Fitting a minibinder to a Butyrivibrio LytTr domain protein

The site on this LytTr DNA-binding domain-containing protein, from an unclassified Butyrivibrio, poses a mixed chemical problem. Nonpolar side chains lie where strands meet a helix, bordered by charged residues and exposed backbone. A binder has to cover the nonpolar surface while offering partners to the polar groups from which it displaces water.

Target sequence: MDDRINIRFEYDPEHDKPQVIIRASEKNELVENIIKSIEQYALGNIMSKIVVQDRDKEILIEINDIIRIYTESRKLKVRTMAGVYEVRGALRDLEDRLDKRFFARISRAEIVNIKRISGFDLSITGTIHVSFEDGSETWVARRFVKDLQKRLSFMRRGGEYHE

Starting binder: QHIIRPSPAAFRMLRRRVRALEAQIREARGAGYPDSSPLVRELQLHLYKAQIGIFLNERIEARERARQ

Modelled complex:
Amino acid sequence: MDDRINIRFEYDPEHDKPQVIIRASEKNELVENIIKSIEQYALGNIMSKIVVQDRDKEILIEINDIIRIYTESRKLKVRTMAGVYEVRGALRDLEDRLDKRFFARISRAEIVNIKRISGFDLSITGTIHVSFEDGSETWVARRFVKDLQKRLSFMRRGGEYHE
Amino acid sequence: QHIIRPSPAAFRMLRRRVRALEAQIREARGAGYPDSSPLVRELQLHLYKAQIGIFLNERIEARERARQ
């Protein structure tokens, strides 16, 4: 049971779609995160597959197979165990369609799949070094460390999203 | 390099680090430093890093258990 919120269902057969009302003394970070989560579920915004380019053809890959999404040489790349693919679009737009429980922005140019991290190094001041199952490595930018911690803290307290 | 792998020792080390950093932040606040000061901001950054380390340690350990 989560003591931070109280959830109640009220039956209303006259409503075609549910209403969500958040009663709180202020619109703080907890409330804003709850709103974001509801919007992602209600709008069906989370994708399960993504179209990527493999050489001269487009293929469809599972989102959960993604290790890293990053900008390299002005192109957006997706890294998987099977290879590195190019993807169309902006990093920001992809971020909005990814499950925020598992995908985290770690710099202006990179999103990582937390489920694919295999190791880390905290010894370098101001940053976090991370390594992945495919042997690749990256760094959490100093300005993203706080946001990453808060995201991970939310996931841990939720409990129900651990997989 | 100081790559941390899941273990009870790694977990204890990170928890000790968190407690020490929390104490240093309390001491700085008691001495009158606001949270916006460079001193407290640097301590908070190190605290966030250690907390991320605990989470990653737990996550990697859970994934390795699931593969056995």

All structures and effects on binding described here come from computational prediction, and none has been measured.

The binder has 68 residues, and every residue numbered above 100 belongs to the target. The binder's second helix lays L45, I52, F55, L56 and I60 against the site, among polar contacts from E42, K49, Q51, E58, R63 and R67. Its N-terminal loop runs beside a target strand, where I4 makes a main-chain hydrogen bond with F120. Each variant is made from, and compared with, the best design so far.

1. I60→F enlarges a second-helix residue that rests against target I117, S118 and F120. Predicted affinity falls, and isoleucine stays. The phenylalanine only grazes I117 and S118, and binder L45 loses its contact with R142. The rigid ring probably fits this strand edge less well than the smaller branched chain.

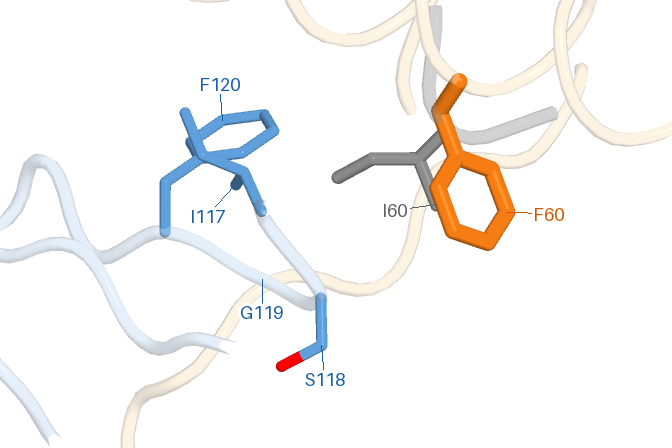
I60→F beside target I117, S118 and F120, with the old side chain in gray, the new one in orange and target residues in blue. These views use one predicted model apiece and draw its polar contacts as dashes; the text counts only contacts that most of the models share.

2. F55→K/I60→H/R63→Q alters three contacts: F55 lies on target L152, I60 meets the strand edge, and R63 hydrogen-bonds to the backbone of K115 and I117 while pairing with E133. The variant is expected to be a far weaker binder and is set aside. It cannot be placed reliably on the target. Losing nonpolar surface along with a salt bridge is a plausible cause, but the mutations cannot be judged separately.

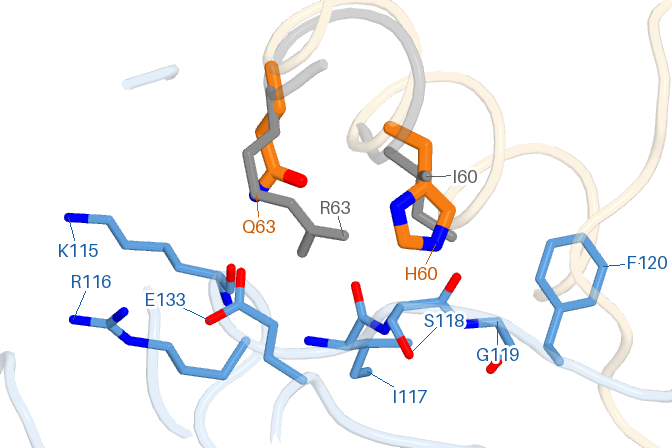
R63→Q and I60→H, overlaid on the earlier design's pose, near target K115, I117, F120 and E133.

3. L14→R puts a charge in the first helix, where leucine lightly brushes target L122. This variant ranks far lower, so leucine is retained. No dependable binding geometry emerges, and so faint an original contact does not explain the loss. Arginine may disturb the binder's own packing or sit poorly near the target's nonpolar F120 and L122.

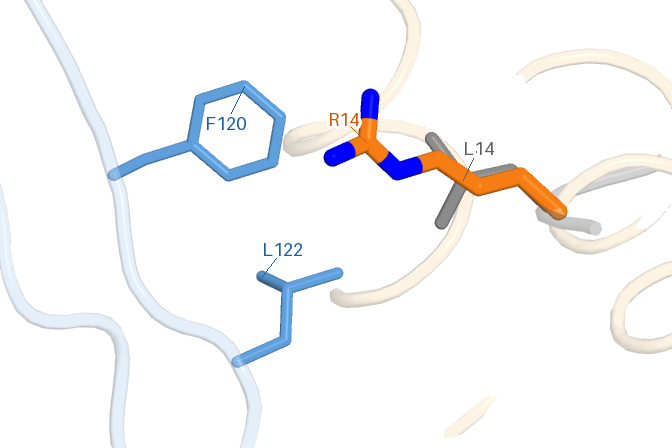
L14→R, superimposed on the earlier design's pose, with target F120 and L122.

4. I3→R/I52→M/E58→T spans the loop and the second helix. I3 skims target F120, D121 and H129; I52 nestles among I128, V145, L148, Q149 and L152; and E58 forms a salt bridge with R156. The combination is predicted to impair binding severely and is dropped. Its position on the target is uncertain. A reshaped central side chain, a lost ion pair and an added positive charge could each contribute.

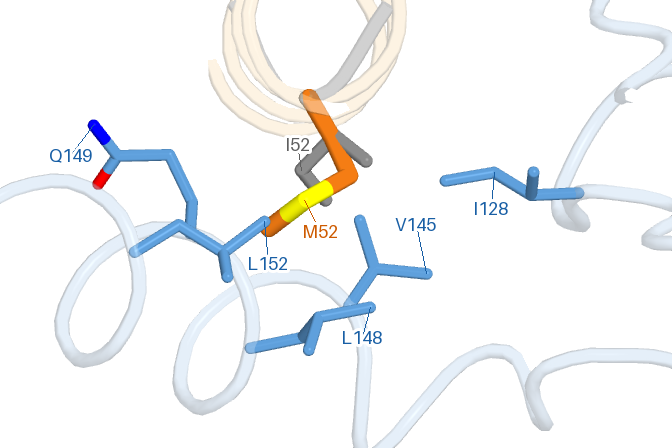
I52→M, overlaid on the earlier design's pose, among target I128, V145, L148 and L152.

5. E42→W/E58→L/R59→A removes three charges. E42 and E58 pair with target R142 and R156, respectively, while R59 just reaches F102 and K115. The result is a poorer predicted binder, and the starting design stands. W42 makes only glancing contact with T125, L58 and A59 find no consistent partner, and L45 leaves R142. The likeliest reading is that the salt bridges are given up with little packing in return.

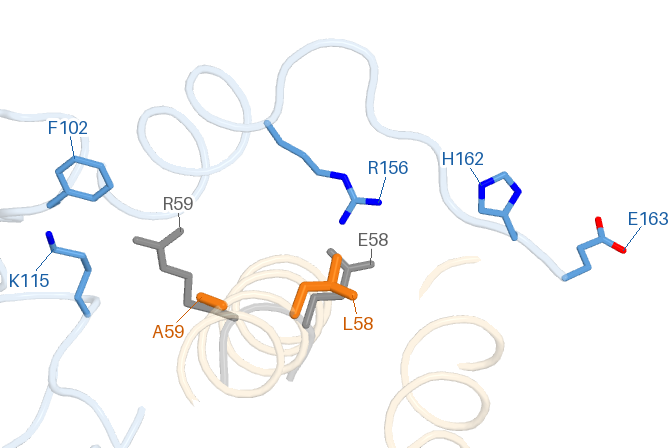
R59→A and E58→L with target F102, K115 and R156.

6. G53→I adds a side chain where the second helix passes close to target F120 and L122. Predicted affinity is essentially unchanged, and glycine remains. I53 packs against F120, but binder I4 loses both its packing and its hydrogen bond there. Binder K49 trades a backbone bond with L122 for one with G126 and gains contact with V145. The gains and losses appear to cancel.

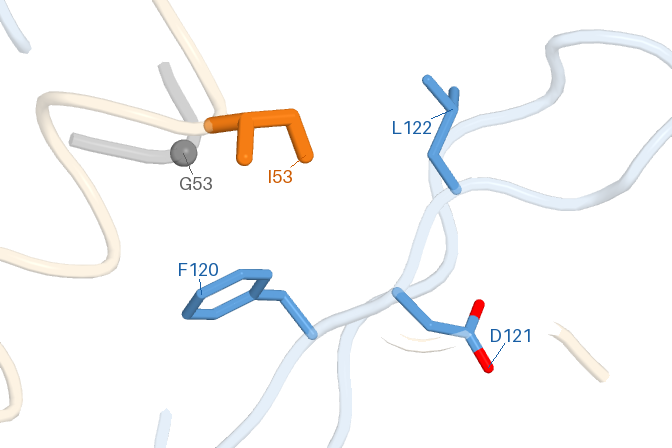
G53→I beside target F120, D121 and L122.

7. R63→Y replaces the arginine that links target E133 with the backbone of K115 and I117. Predicted affinity falls steeply, and the mutation is rejected. No reliable complex is available to inspect, but this single change points to the importance of R63. Tyrosine presumably cannot replace a guanidinium group, which offers both a positive charge and several hydrogen-bond donors.

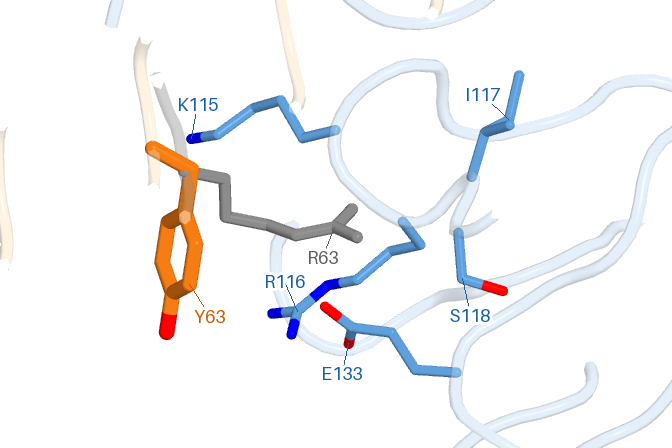
R63→Y, laid over the earlier design's pose, with target K115, I117 and E133.

8. In H2→N/K49→R/R59→Q, the original H2 makes a backbone hydrogen bond with target D121, K49 donates hydrogen bonds to the backbone of L122, I124 and T127, and R59 has only marginal contacts. The variant ranks about level and is not adopted. N2 and R49 preserve those bonds, R49 also touches G126, and Q59 grazes I114, while binder I60 loses F120. The target loop seems to accept either positively charged donor.

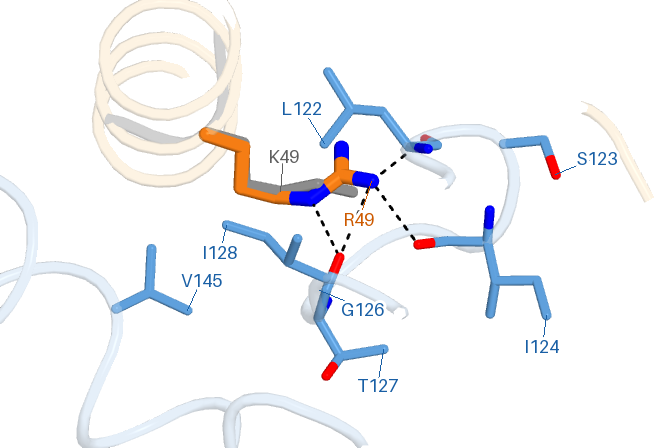
K49→R with target L122, I124, G126 and T127.

9. I3→W enlarges the loop residue that skims target F120, D121 and H129. The mutation is predicted to improve binding, and this variant becomes the best design so far. Tryptophan spreads over G119, F120, D121, H129, V130, S131 and E137. Elsewhere, binder L14 gains contact with F120 as I60 loses it. The broad indole probably suits this spot because it covers a face of neighboring strands that isoleucine hardly reaches.

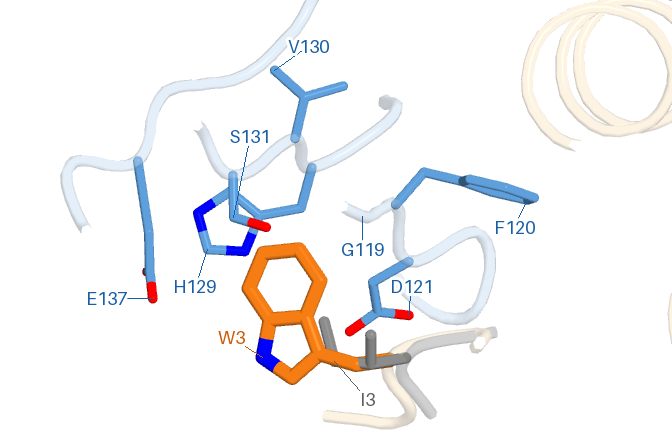
I3→W with target G119, F120, D121, H129, S131 and E137.

10. Q1→H, made in the W3 design, changes a terminal residue in loose contact with target D121, S123 and H129. Predicted affinity holds steady, so glutamine stays. Histidine hydrogen-bonds to D121 and leans on H129. Such contacts may be worth little at an exposed chain end, where water competes for them.

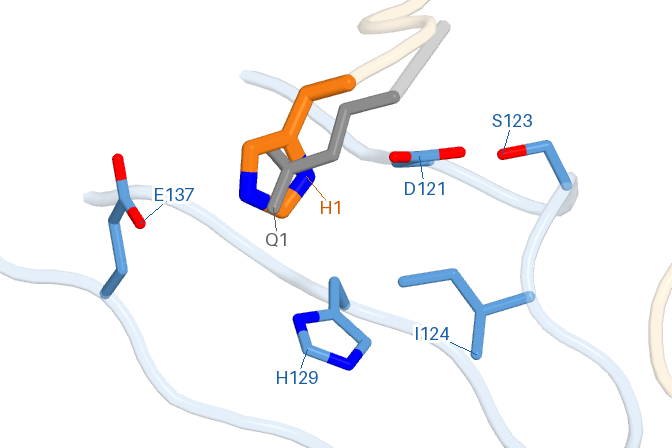
Q1→H near target D121, S123 and H129.

11. I52→T places a smaller, partly polar residue where isoleucine contacts target I128, V145, L148, Q149 and L152. This variant is expected to be a weaker binder and is not carried forward. Threonine reaches only I128 and L148. The loss probably reflects poorer filling of a largely nonpolar hollow, perhaps with a cost for burying the hydroxyl.

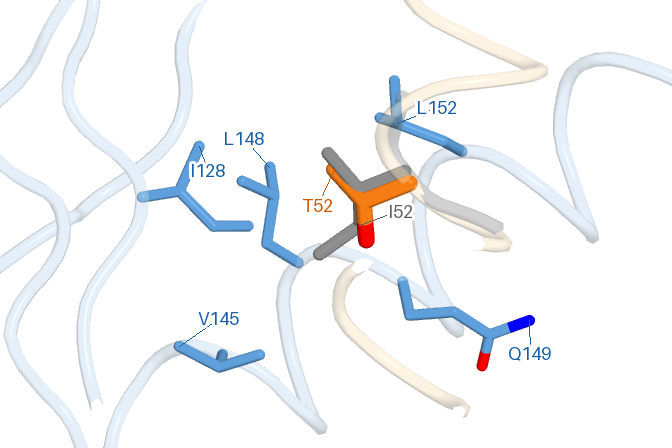
I52→T among target I128, V145, L148, Q149 and L152.

12. Y48→N removes a ring that lies along target K146 and Q149. The variant is a comparable predicted binder, and tyrosine is kept. Asparagine still touches Q149, and binder I60 regains F120. The ring's contact with these flexible polar side chains seems to add little.

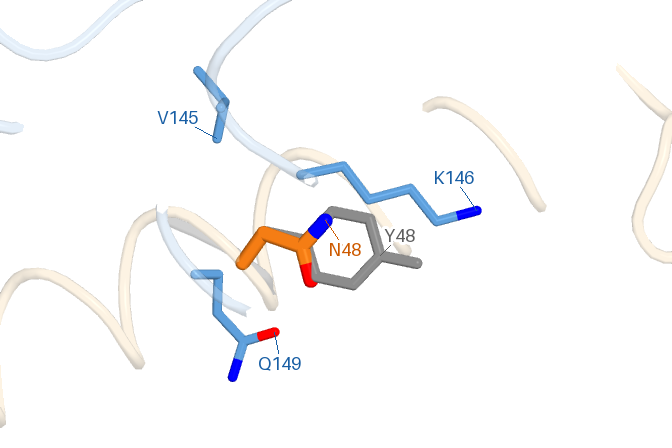
Y48→N beside target V145, K146 and Q149.

13. F55→W expands a ring that now rests on target L152 and R156. The ranking hardly moves, leaving phenylalanine in place. Tryptophan keeps L152 and reaches I114 and M155, but gives up R156. It appears to exchange one patch of surface for another of similar value.

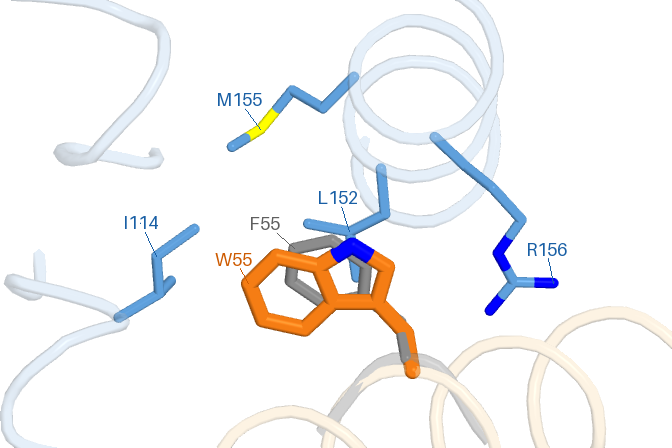
F55→W with target I114, L152, M155 and R156.

14. I52→T/N57→L/R59→M changes the isoleucine in the nonpolar hollow, an asparagine lying against target F120, and an arginine that just brushes F102. Predicted affinity rises, and all three mutations join W3 in the best design so far. T52 again touches only I128 and L148, L57 lies on F120, and M59 settles against I114, K115 and Y161. In the binder's loop, Q1 gains a hydrogen bond to D121 and R5 one to the S118 backbone, while H2 loses its contacts with D121 and S123, and I4 leaves L122. Since I52→T alone ranks lower, the benefit probably comes from nonpolar packing by L57, M59 or both.

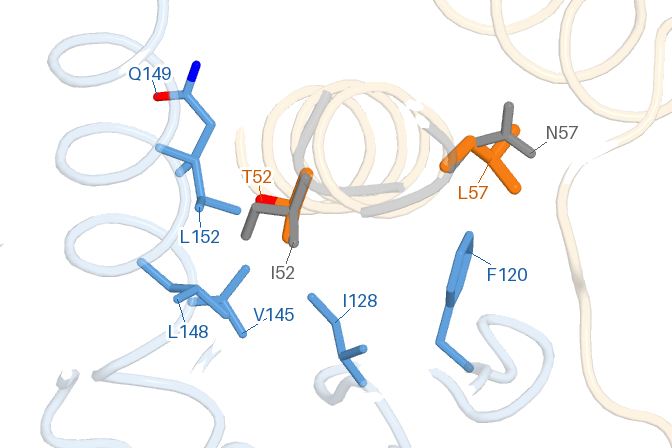
I52→T and N57→L with target F120, I128, L148 and L152.

15. L45→Q/Q51→H/R63→W affects the leucine against target G126, R142 and V145, the glutamine hydrogen-bonded to Q149, and the arginine bridging K115, I117 and E133. The variant is a much poorer predicted binder and is discarded. Its mode of binding is unresolved. Loss of R63 may be explanation enough, given variant 7, although the other mutations could add to it.

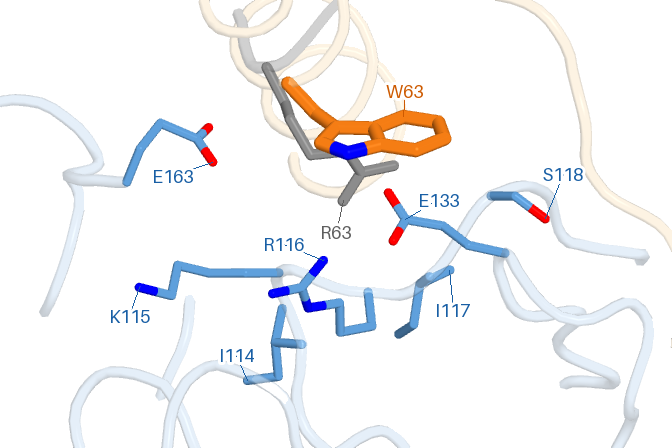
R63→W, superimposed on the earlier design's pose, near target K115, I117 and E133.

16. F55→I substitutes a branched chain for the ring, which in this design contacts target L152, S153 and R156. Predicted binding is much the same, and the mutation is not kept. Isoleucine touches the same residues. Together with variant 13, this suggests that nonpolar bulk of several shapes serves here.

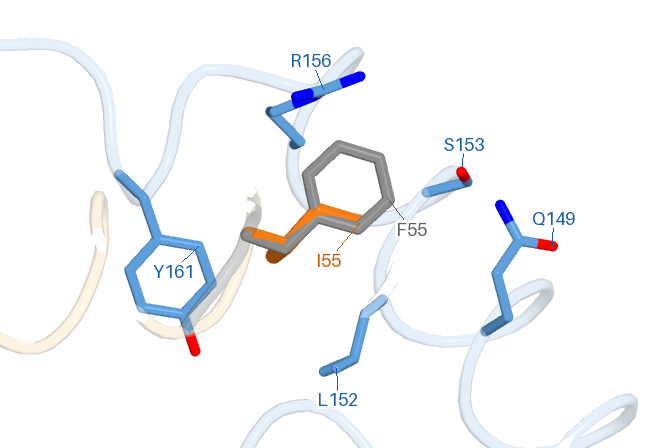
F55→I beside target L152, S153 and R156.

17. Q51→N shortens the amide side chain that hydrogen-bonds to target Q149. The variant ranks alongside the best design so far without replacing it. Asparagine still touches Q149 but loses the bond, and binder F55 gains contact with Q149. Either the bond contributes little or the new packing may offset its loss.

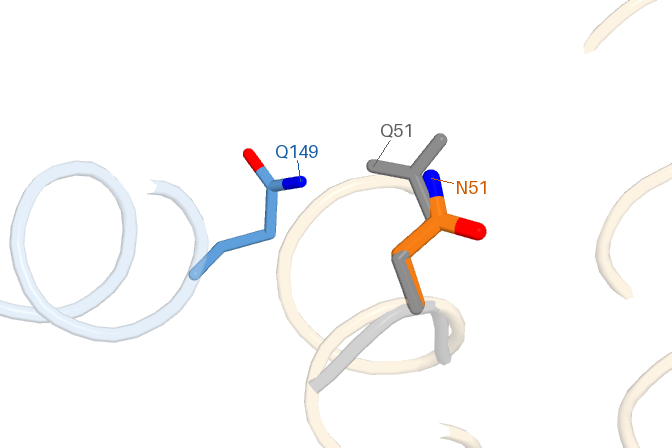
Q51→N with target Q149.

18. Y48→E introduces a negative charge where tyrosine lies on target K146 and Q149. Predicted affinity shows no clear change, and tyrosine stays. Glutamate contacts V145 and K146 without forming a salt bridge. Binder T52 and F55 gain packing with Q149, and L56 with I117, while L45 loses it with V145, and Q51 with Q149. As in variant 12, the position seems tolerant, perhaps because its neighbors readjust.

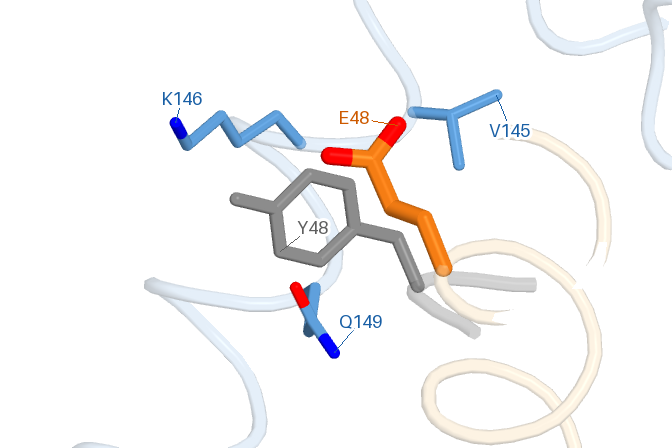
Y48→E near target V145, K146 and Q149.

The best design overall is variant 14, which carries I3→W/I52→T/N57→L/R59→M. It ranks far higher than the starting design, and its interface is predicted with confidence.

Final binder: QHWIRPSPAAFRMLRRRVRALEAQIREARGAGYPDSSPLVRELQLHLYKAQTGIFLLEMIEARERARQ

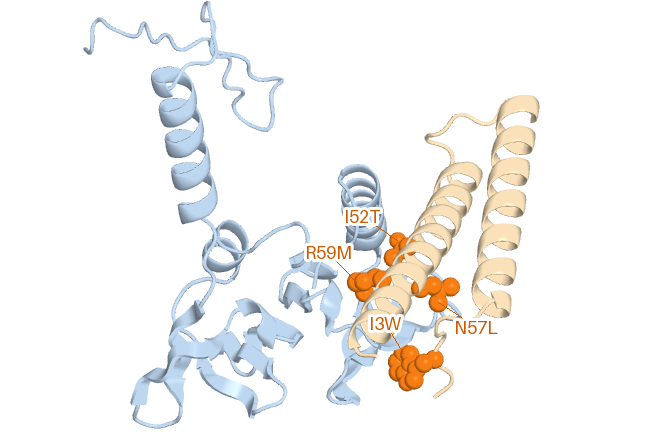
The final complex, with the target in pale blue, the binder in pale orange and side chains that differ from the start as orange spheres.

For this target, the predictions favor broad nonpolar coverage held between polar anchors. Tryptophan at binder position 3 covers the target's strands, while I4, L14, L56 and L57 gather around target F120 and M59 extends toward I114 and Y161. L57 and M59 are supported only in combination. Position 52 appears to prefer a nonpolar side chain that fills its hollow: the final design carries threonine, but isoleucine ranks higher in the one direct comparison.

Among the polar positions, the predictions most clearly favor arginine at 63, where it meets both target backbone and E133, and every variant that replaces it ranks far lower. Lysine or arginine at 49 suits the backbone of the target's loop, and glutamates at 42 and 58 seem worth keeping opposite R142 and R156, although neither is tested alone. Positions 1, 48 and 51 tolerate the single changes tried, and 55 accepts several nonpolar shapes. The changes to avoid are the loss of R63, arginine at 14, phenylalanine at 60, and trading the flanking salt bridges for nonpolar groups that find little to rest on.